DUF3872 domain-containing protein, from Rikenellaceae (possibly one domain of it), is the target.

Target sequence, numbered from its first residue: MCAGLLAAACSDGIEVRQEYSFKISTWPLPAEVAPGEEVEIRFTLEREGDYAGAEYGFSWVQTDGKGTLRDSRGMYYTDREEYELRVVPDLDVSDPLAWRFTLWYRPTGSDDPSLRFIVTDNFGQQQEAECSFRLVESDDTV

Starting nanobody, numbered the same way: EVQLVESGGGVVQPGGSLRLSCVASRITSRKTMMAWYRQTPGNQRDWLATITSSGRLFYADSVKGRFTVSRDNAKNTVYLQMNSLRPEDTALYYCRDVLFDYWGQGTLVTVSS

Computed backbone of the complex, before any changes:
């Protein structure tokens, strides 16, 4: 069975048996965002198989900057807390090998944000996507 | 940072039962996905069971029907109830916080007559 986690990223050479591999990624994102304006972040969870017994947890970590993350119904997700992925209201499972959902990030501080998005499964696998933005005032061209 | 401490291991006869405990060293308001593993010398750690942040339960085929995972949030403790133990269940048992990849030091279970 193919490992879904990078072996070098696992705890100090300990190898965990994997049942189904997956990968989380974001769609192309702008490099620069205006302070206080929302960034739409679209995700794809690529699954190597349609295993009906898989359940996913979602969390995010702000490694730099300050901001908020919400879903399409206005629920806010607390930094470093884990949520069942199934609670995301727009989770699209119509392609069983490529699940999609959208969250909105709003920078609220002055430092350039850096984010990690982490997906776990019930077999103990963990994958992540990272992004960062440069905060640029929208009026710079005046 | 969270420290995890397993306990409840010991020597038991085939067909017996043990209950393992995994206590987090710090109180936290969040529930994360917690999992149990076991390891024999010279082998990788095998996944056994998971309790999700919402309390859903998952088991490896090798222990399904014999082992039960549960959580007591008031005590920051996750349990593994092991029934109908067999000699091949002899191993060092670990708990893990999957989100942050924290592991305990393990508790030894020996099943022998």
């Amino acid at each position: 069975m193919c490992a879904g986690l990078l072996a070098a990223a696992c705890s100090d050479g300990i190898e965990v048996r994997q049942e189904y591999s997956f990968k989380i990624s974001t769609w192309p994102l702008p490099a620069e965002v205006a302070p206080g304006e929302e960034v739409e972040i679209r995700f794809t969870l690529e699954r190597e198989g349609d295993y009906a017994g898989a359940e996913y947890g979602f969390s995010w970590v702000q490694t730099d900057g300050k901001g908020t993350l919400r879903d399409s119904r206005g629920m806010y997700y607390t930094d470093r807390e884990e949520y069942e992925l199934r609670v995301v209201p727009d989770l699209d499972v119509s392609d069983p090998l490529a699940w999609r959902f959208t969250l909105w990030y709003r920078p609220t501080g002055s430092d350039d944000p850096s984010l990690r998005f982490i997906v776990t499964d019930n077999f103990g696998q963990q994958q992540e996507a990272e992004c960062s933005f440069r905060l640029v005032e929208s009026d710079d061209t005046v | 940072e969270v420290q995890l401490v397993e306990s409840g291991g010991g020597v038991v006869q085939p067909g017996g039962s043990l209950r393992l405990s995994c206590v987090a060293s710090r109180i936290t308001s969040r529930k994360t996905m917690m999992a149990w593993y076991r390891q024999t010398p010279g082998n990788q750690r095998d996944w056994l069971a998971t309790i999700t942040s919402s309390g859903r339960l998952f088991y490896a085929d090798s222990v399904k029907g014999r082992f039960t995972v549960s959580r007591d949030n008031a005590k920051n403790t996750v349990y593994l109830q092991m029934n109908s133990l067999r000699p091949e269940d002899t191993a060092l048992y670990y708990c893990r916080d999957v989100l942050f990849d924290y592991w305990g030091q393990g508790t030894l279970v020996t099943v022998s007559s």

Every structure and every verdict on binding below is a computed prediction, scored on a modelled interface; none is a measurement.

The first variant makes two swaps in the starting design, Arg30Lys and Phe100Ala. Arg30, in CDR1, packs against the target's Glu81. Phe100, in CDR3, makes only marginal contact with the target's Arg80. Lysine keeps the positive charge of arginine, while alanine removes a whole aromatic ring. Does the pair help or hurt?

Prediction: the variant is expected to be a far weaker binder, so the starting design remains the best design so far. The model no longer settles on a trustworthy placement, which leaves no new contacts to read. Losing the bulk of Phe100 may matter, but the swaps come together and neither can be blamed alone.

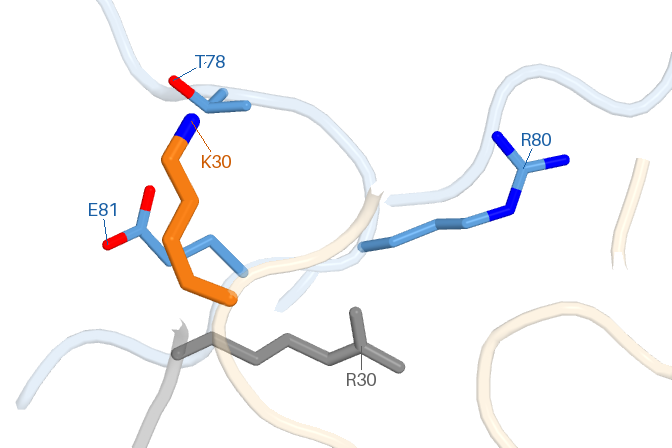
Close-up of Arg30Lys near the target's Thr78, Arg80 and Glu81, with the old side chain gray, the new one orange and the target's residues blue. Only one of the repeated predictions is pictured each time, with dashes for its possible hydrogen bonds; only those that persist from model to model count as bonds in the text.

Next comes Met33Arg, also in CDR1. Met33 sits over the target's 121–122 turn, packing on Asp121 and Asn122, while its backbone hydrogen-bonds to Glu82. Arginine is long and positively charged, and two of those three target residues are acidic. Is that a good trade for a greasy side chain?

Prediction: this variant ranks lower than the best design so far, which stays unchanged. Its modelled pose is too uncertain to show where Arg33 goes. A likely reason is that the site loses an uncharged, flexible side chain that suits close packing.

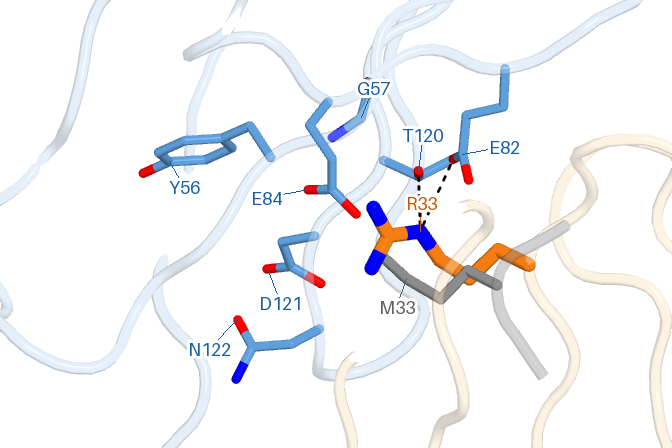
Close-up of Met33Arg near the target's Tyr56, Gly57, Glu82, Glu84, Thr120, Asp121 and Asn122.

Two positions back along CDR1, Lys31 lies at the edge of the interface, just within reach of the target's Glu82. The swap is Lys31Asp, which turns a positive charge into a negative one. How much can a residue with so little contact matter?

Prediction: a great deal, since the variant is expected to be a far weaker binder and is not carried forward. No dependable pose emerges, so the new contacts are unknown. The probable problem is charge: an aspartate here would face a target loop already rich in glutamates.

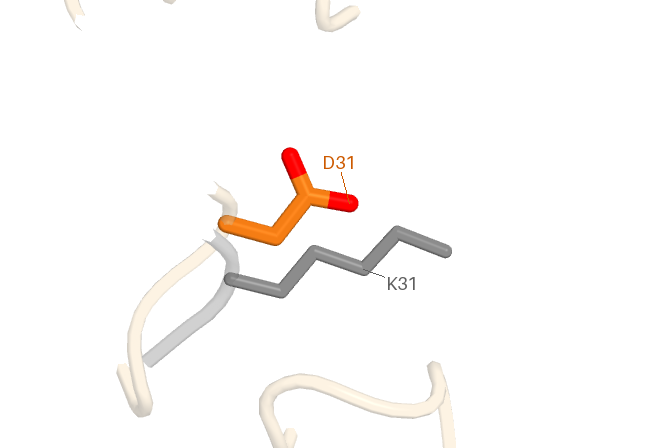
Close-up of Lys31Asp, where no target residue is close enough to be drawn.

Now two swaps in different loops, Ser29Asp and Val98Ser. Ser29, in CDR1, is only marginally in contact with the target's Glu81. Val98, in CDR3, packs on Thr120 and Gly124, and its backbone hydrogen-bonds to Gln126. One swap adds a negative charge, and the other replaces a greasy side chain with a small polar one. Where does the variant land?

Prediction: it ranks far lower, and the best design so far keeps both original residues. The model gives no reliable view of either new side chain. Repulsion near Glu81 and lost greasy packing at position 98 are both plausible causes, and this variant cannot separate them.

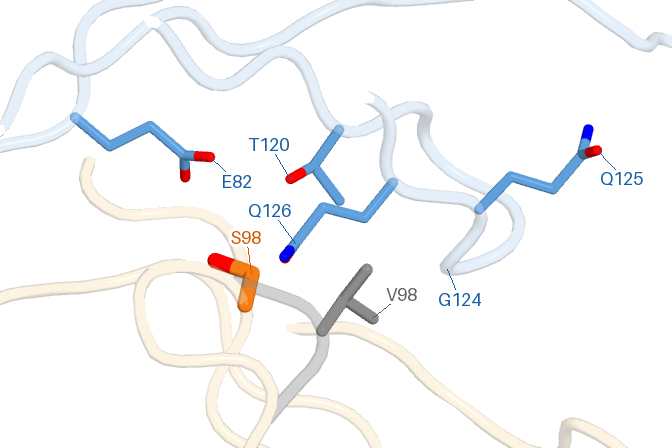
Close-up of Val98Ser near the target's Glu82, Thr120, Gly124, Gln125 and Gln126.

In CDR2, Ser54 packs on the target's Glu84 and hydrogen-bonds to it. The swap Ser54Asp keeps the side chain small and polar but gives it a negative charge. Can aspartate take over serine's role?

Prediction: the variant is expected to be a far weaker binder, and Ser54 stays. The model finds no convincing arrangement for the new residue. Like charges offer a simple explanation, as aspartate would sit beside a glutamate.

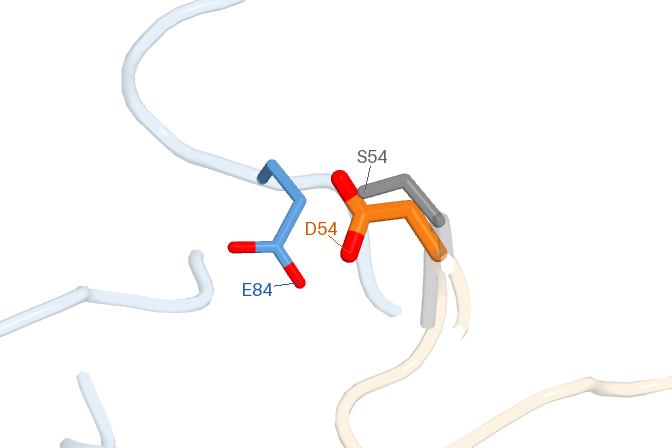
Close-up of Ser54Asp near the target's Glu84.

Phe58, at the far end of CDR2, lays its ring against the target's Glu55 and Asn122. The swap Phe58Val keeps the position greasy but makes it smaller and no longer aromatic. Is greasiness enough?

Prediction: apparently not. The variant ranks far lower, and Phe58 is retained. With no firm pose, the contacts of Val58 cannot be described. The loss of a broad, flat ring is the likeliest cause.

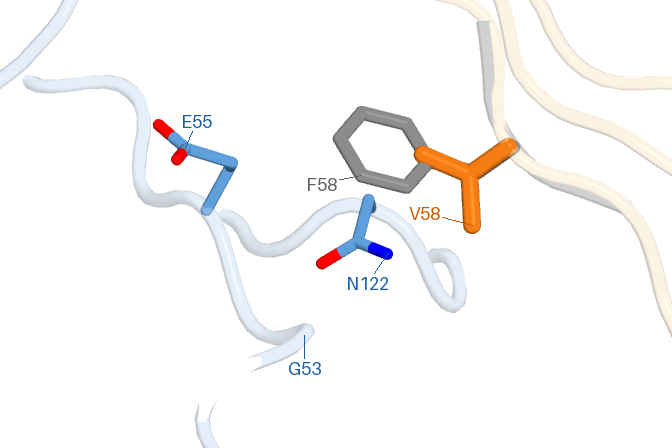
Phe58Val laid onto the earlier design's pose, near the target's Gly53, Glu55 and Asn122.

Back at the tip of CDR2, two neighbouring swaps arrive together, Ser53Thr and Ser54Gly. Ser53 lightly touches the target's Glu82, Tyr83 and Glu84, while Ser54 has the packing and hydrogen bond to Glu84 already described. Threonine adds a methyl group; glycine gives up its side chain altogether, and the hydrogen bond with it. Which way does the balance tip?

Prediction: the variant is expected to be a stronger binder and becomes the best design so far, carrying Thr53 and Gly54. Thr53 now packs on Glu82, whereas Gly54 has only slight contact with Glu84. The extra methyl group may explain the gain, though the share of each swap is unknown.

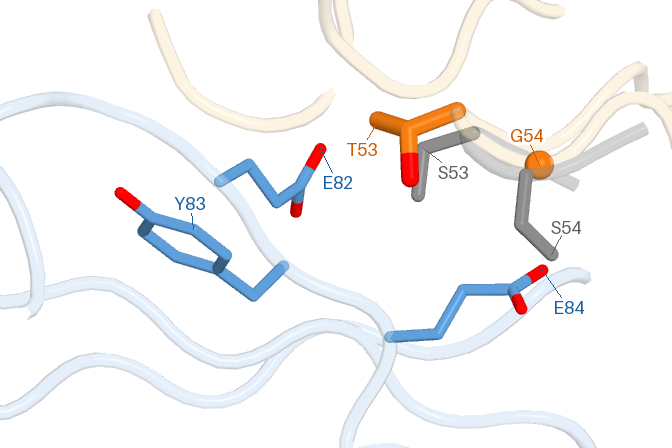
Close-up of Ser53Thr and Ser54Gly near the target's Glu82, Tyr83 and Glu84.

Position 98 in CDR3 comes up again, this time with Val98Ile. In the best design so far, Val98 packs on the target's Thr120 and Gly124. Isoleucine is just as greasy and one carbon larger. Is there room for it, and any use?

Prediction: the variant ranks higher, and Ile98 is carried forward. It packs on the same two target residues. Nearby, the binder's Met33 now also packs on Thr120 and its Arg96 on Gly124. The added greasy bulk probably helps this part of the interface fit more snugly.

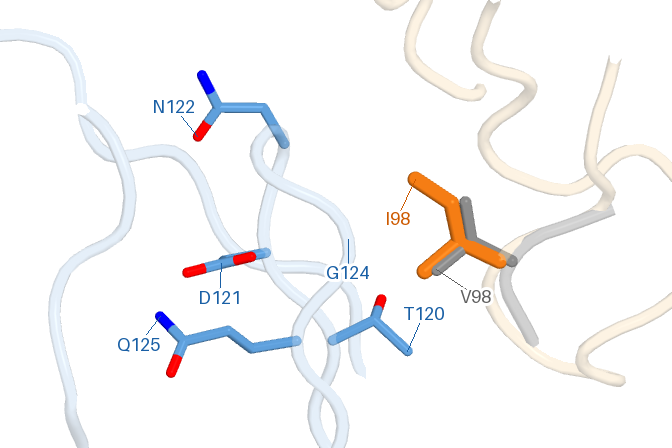
Close-up of Val98Ile near the target's Thr120, Asp121, Asn122, Gly124 and Gln125.

The same position then receives Ile98Leu. Ile98 packs on Thr120 and Gly124. Leucine has the same number of carbons but branches one step further from the backbone, so this swap tests shape more than size. Does shape alone make a difference?

Prediction: it does, as the variant is expected to be a stronger binder again, and Leu98 joins the best design so far. Leu98 packs on Asn122 and Gly124, letting go of Thr120. Thr52 gains packing on Glu84, but Arg96 loses its packing and hydrogen bond at Gly124, and Leu99 loses its packing on Thr120. With contacts both won and lost, the list does not really explain the improvement.

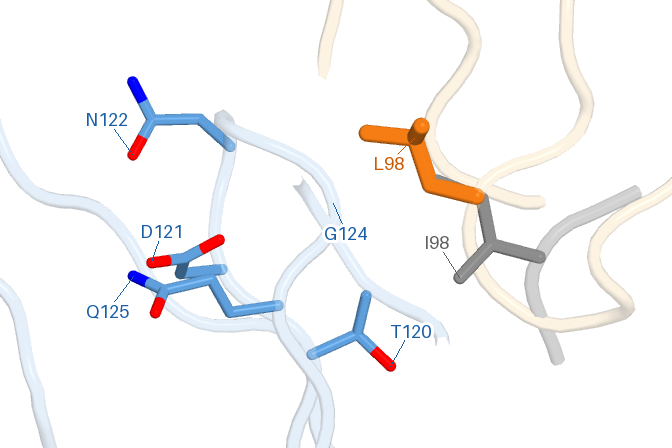
Close-up of Ile98Leu near the target's Thr120, Asp121, Asn122, Gly124 and Gln125.

With the surroundings altered, Met33Arg gets a second hearing. Met33 now packs on the target's Thr120, Asp121 and Asn122, and its backbone still hydrogen-bonds to Glu82. Might arginine fare differently beside Leu98?

Prediction: the variant ranks far lower, and Met33 stays. This time the new contacts can be seen. Arg33 keeps the backbone hydrogen bond to Glu82, packs on that residue and forms a salt bridge with it. However, the packing on Thr120, Asp121 and Asn122 is gone, Leu98 loses Asn122, and Leu99 loses Glu82. The new salt bridge seemingly does not repay the lost packing.

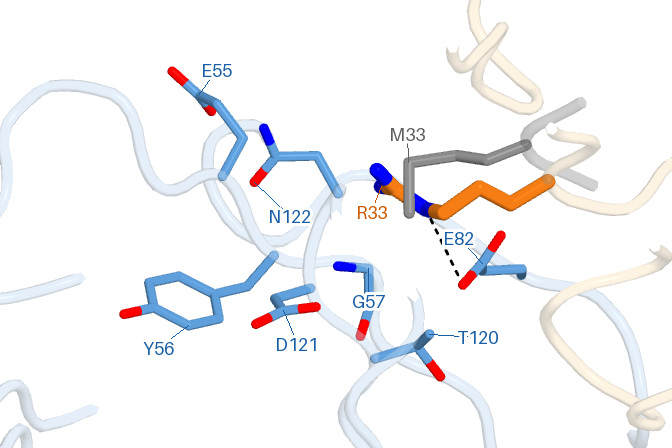
Close-up of Met33Arg in the later design, near the target's Glu55, Tyr56, Gly57, Glu82, Thr120, Asp121 and Asn122.

Leu99, next door in CDR3, packs on the target's Ser59, Glu82 and Ile118, and its backbone hydrogen-bonds to Gln126. The swap Leu99Tyr brings in a large ring with a hydroxyl group. Tyrosine is common in antibody interfaces; does it suit this spot?

Prediction: the variant is expected to be a far weaker binder, leaving Leu99 in place. The model offers no settled pose to inspect. The ring may simply be a poor replacement for leucine's compact, branched shape.

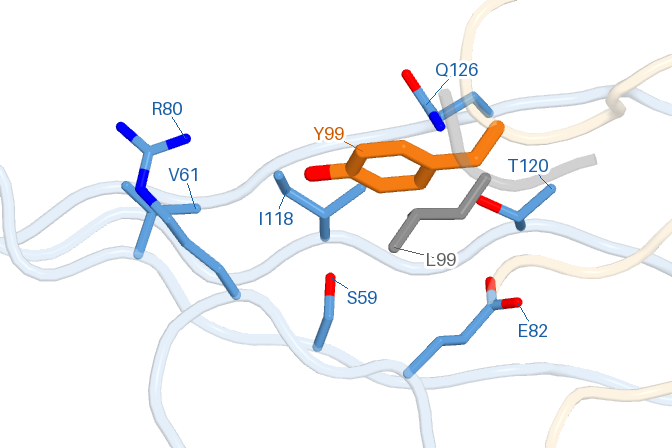
Close-up of Leu99Tyr near the target's Ser59, Val61, Arg80, Glu82, Ile118, Thr120 and Gln126.

Phe58 returns with a different replacement, Phe58His. In the best design so far, its ring packs on the target's Gly53, Glu55 and Asn122. Histidine also has a ring, but a smaller and more polar one. Does that preserve what matters?

Prediction: the variant ranks about level with the best design so far, which keeps Phe58. His58 packs on Glu55 and Asn122 and gains a hydrogen bond to Glu55, while the packing on Gly53 disappears. The binder's Arg56 also packs on Glu55. Keeping a flat ring, plus the new polar contact, could account for the even result.

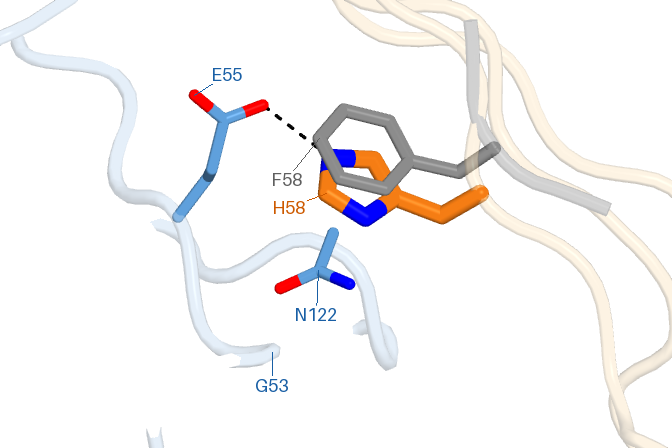
Close-up of Phe58His near the target's Gly53, Glu55 and Asn122.

Thr28, at the start of CDR1, has no steady contact with the target. The swap Thr28Ile makes it greasier and slightly larger. Can a residue at this distance shift the outcome?

Prediction: hardly. The variant is expected to bind about as well as the best design so far, which is left as it was. Ile28 has no steady target contact either, which fits the lack of change.

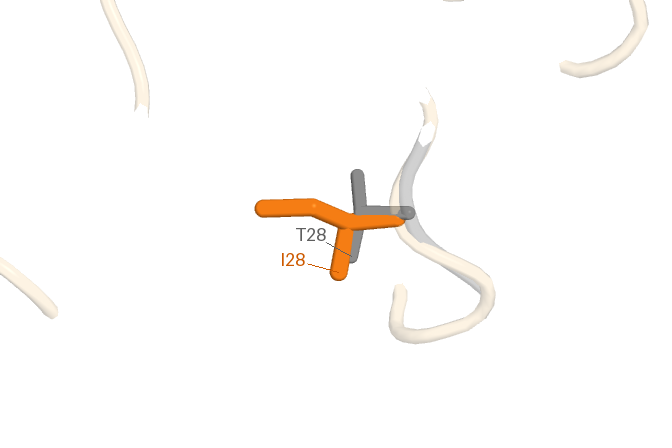
Close-up of Thr28Ile, where no target residue is close enough to be drawn.

At position 99, the next swap is Leu99His. The old residue's contacts are as before: packing on Ser59, Glu82 and Ile118, with a backbone hydrogen bond to Gln126. Histidine is smaller than tyrosine, and it could in principle interact with Glu82. Is that enough to earn a place?

Prediction: the variant ranks far lower, and Leu99 is kept. Again there is no pose firm enough to yield contacts. A polar ring seems ill suited to a place where leucine packs partly on greasy Ile118.

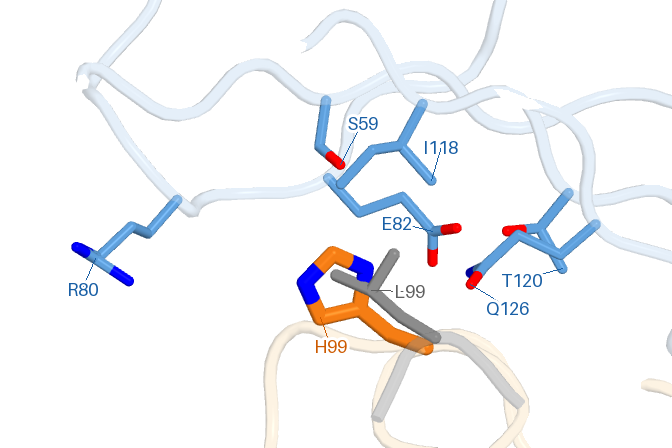
Close-up of Leu99His near the target's Ser59, Arg80, Glu82, Ile118, Thr120 and Gln126.

Leu99Phe removes the question of polarity, because phenylalanine is as greasy as the leucine it replaces. Leu99 still packs on Ser59, Glu82 and Ile118 and holds Gln126 through its backbone. Is a greasy ring welcome where leucine sits?

Prediction: the variant is expected to be a far weaker binder, so Leu99 remains. The model cannot place the new side chain with any assurance. Since greasiness is preserved here, the size and flatness of the ring are the more likely trouble.

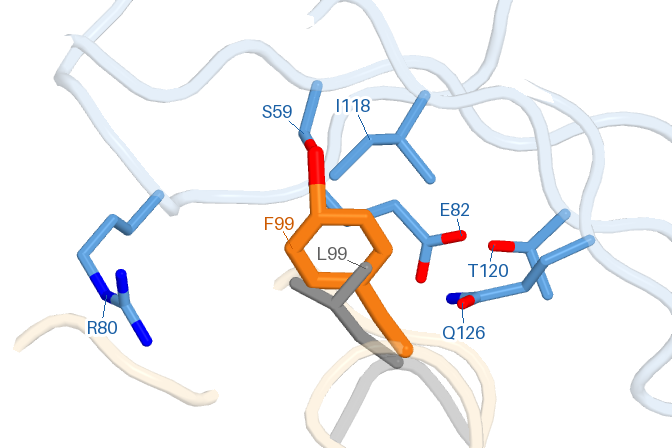
Close-up of Leu99Phe near the target's Ser59, Arg80, Glu82, Ile118, Thr120 and Gln126.

Finally, Met33Asn. Met33 packs on the target's Thr120, Asp121 and Asn122, with its backbone hydrogen-bonded to Glu82. Asparagine is shorter and polar but carries no charge. Does an uncharged polar side chain do the job?

Prediction: the variant ranks far lower, and the best design so far is unchanged. No reliable pose is available for Asn33. The loss of methionine's long, greasy side chain is a reasonable explanation, and it fits both arginine results too.

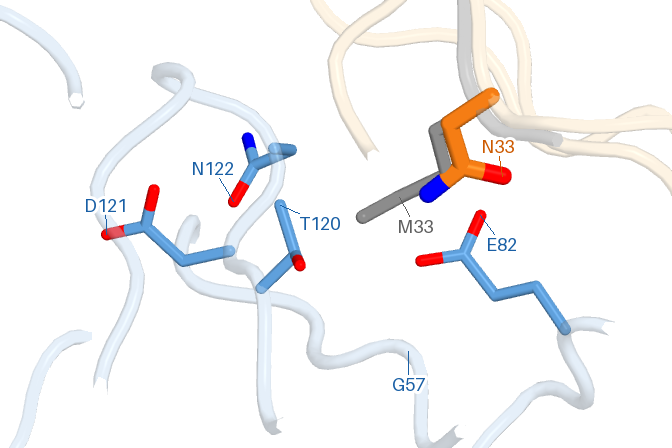
Met33Asn laid onto the earlier design's pose, near the target's Gly57, Glu82, Thr120, Asp121 and Asn122.

The overall best design is therefore the starting nanobody with Ser53Thr, Ser54Gly and, after two steps, Val98Leu. It is predicted to be a far stronger binder than the start, with a confidently modelled interface.

Final sequence: EVQLVESGGGVVQPGGSLRLSCVASRITSRKTMMAWYRQTPGNQRDWLATITTGGRLFYADSVKGRFTVSRDNAKNTVYLQMNSLRPEDTALYYCRDLLFDYWGQGTLVTVSS

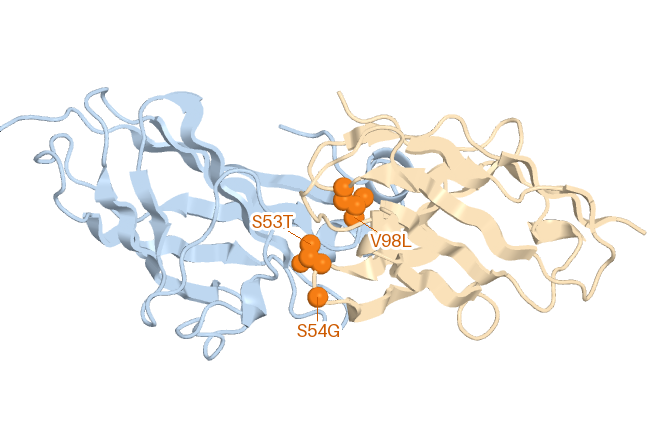
The whole final complex, with the target pale blue, the binder pale orange and the side chains that differ from the start shown as orange spheres.

What does this target want from a binder? The predictions favor a greasy centre surrounded by polar and positively charged contacts. At position 33, they favor methionine, packed on Thr120, Asp121 and Asn122; arginine and asparagine both fall short, even when arginine gains a salt bridge. At position 99, leucine is preferred over all three aromatic rings tried. At position 98, greasy, branched side chains do well, with leucine ahead of isoleucine and isoleucine ahead of valine. Serine there appears only in a losing pair, so its own effect is uncertain. Position 58 seems to need a ring: phenylalanine and histidine rank about level, while valine falls far behind.

Around this centre, the target's Glu55, Glu81, Glu82 and Glu84 make added negative charge risky. Aspartate is predicted to be costly at positions 31 and 54, and it may be at 29, where another swap clouds the result. Arg56 forms a modelled salt bridge with Glu55, and Arg30 packs on Glu81, though neither role has been tested by a swap of its own. At the tip of CDR2, threonine at 53 with glycine at 54 is favored as a pair. Trp47 and Thr50 also deserve care, since their side chains hydrogen-bond to the backbone of Asn122 in the model, but no variant probes them.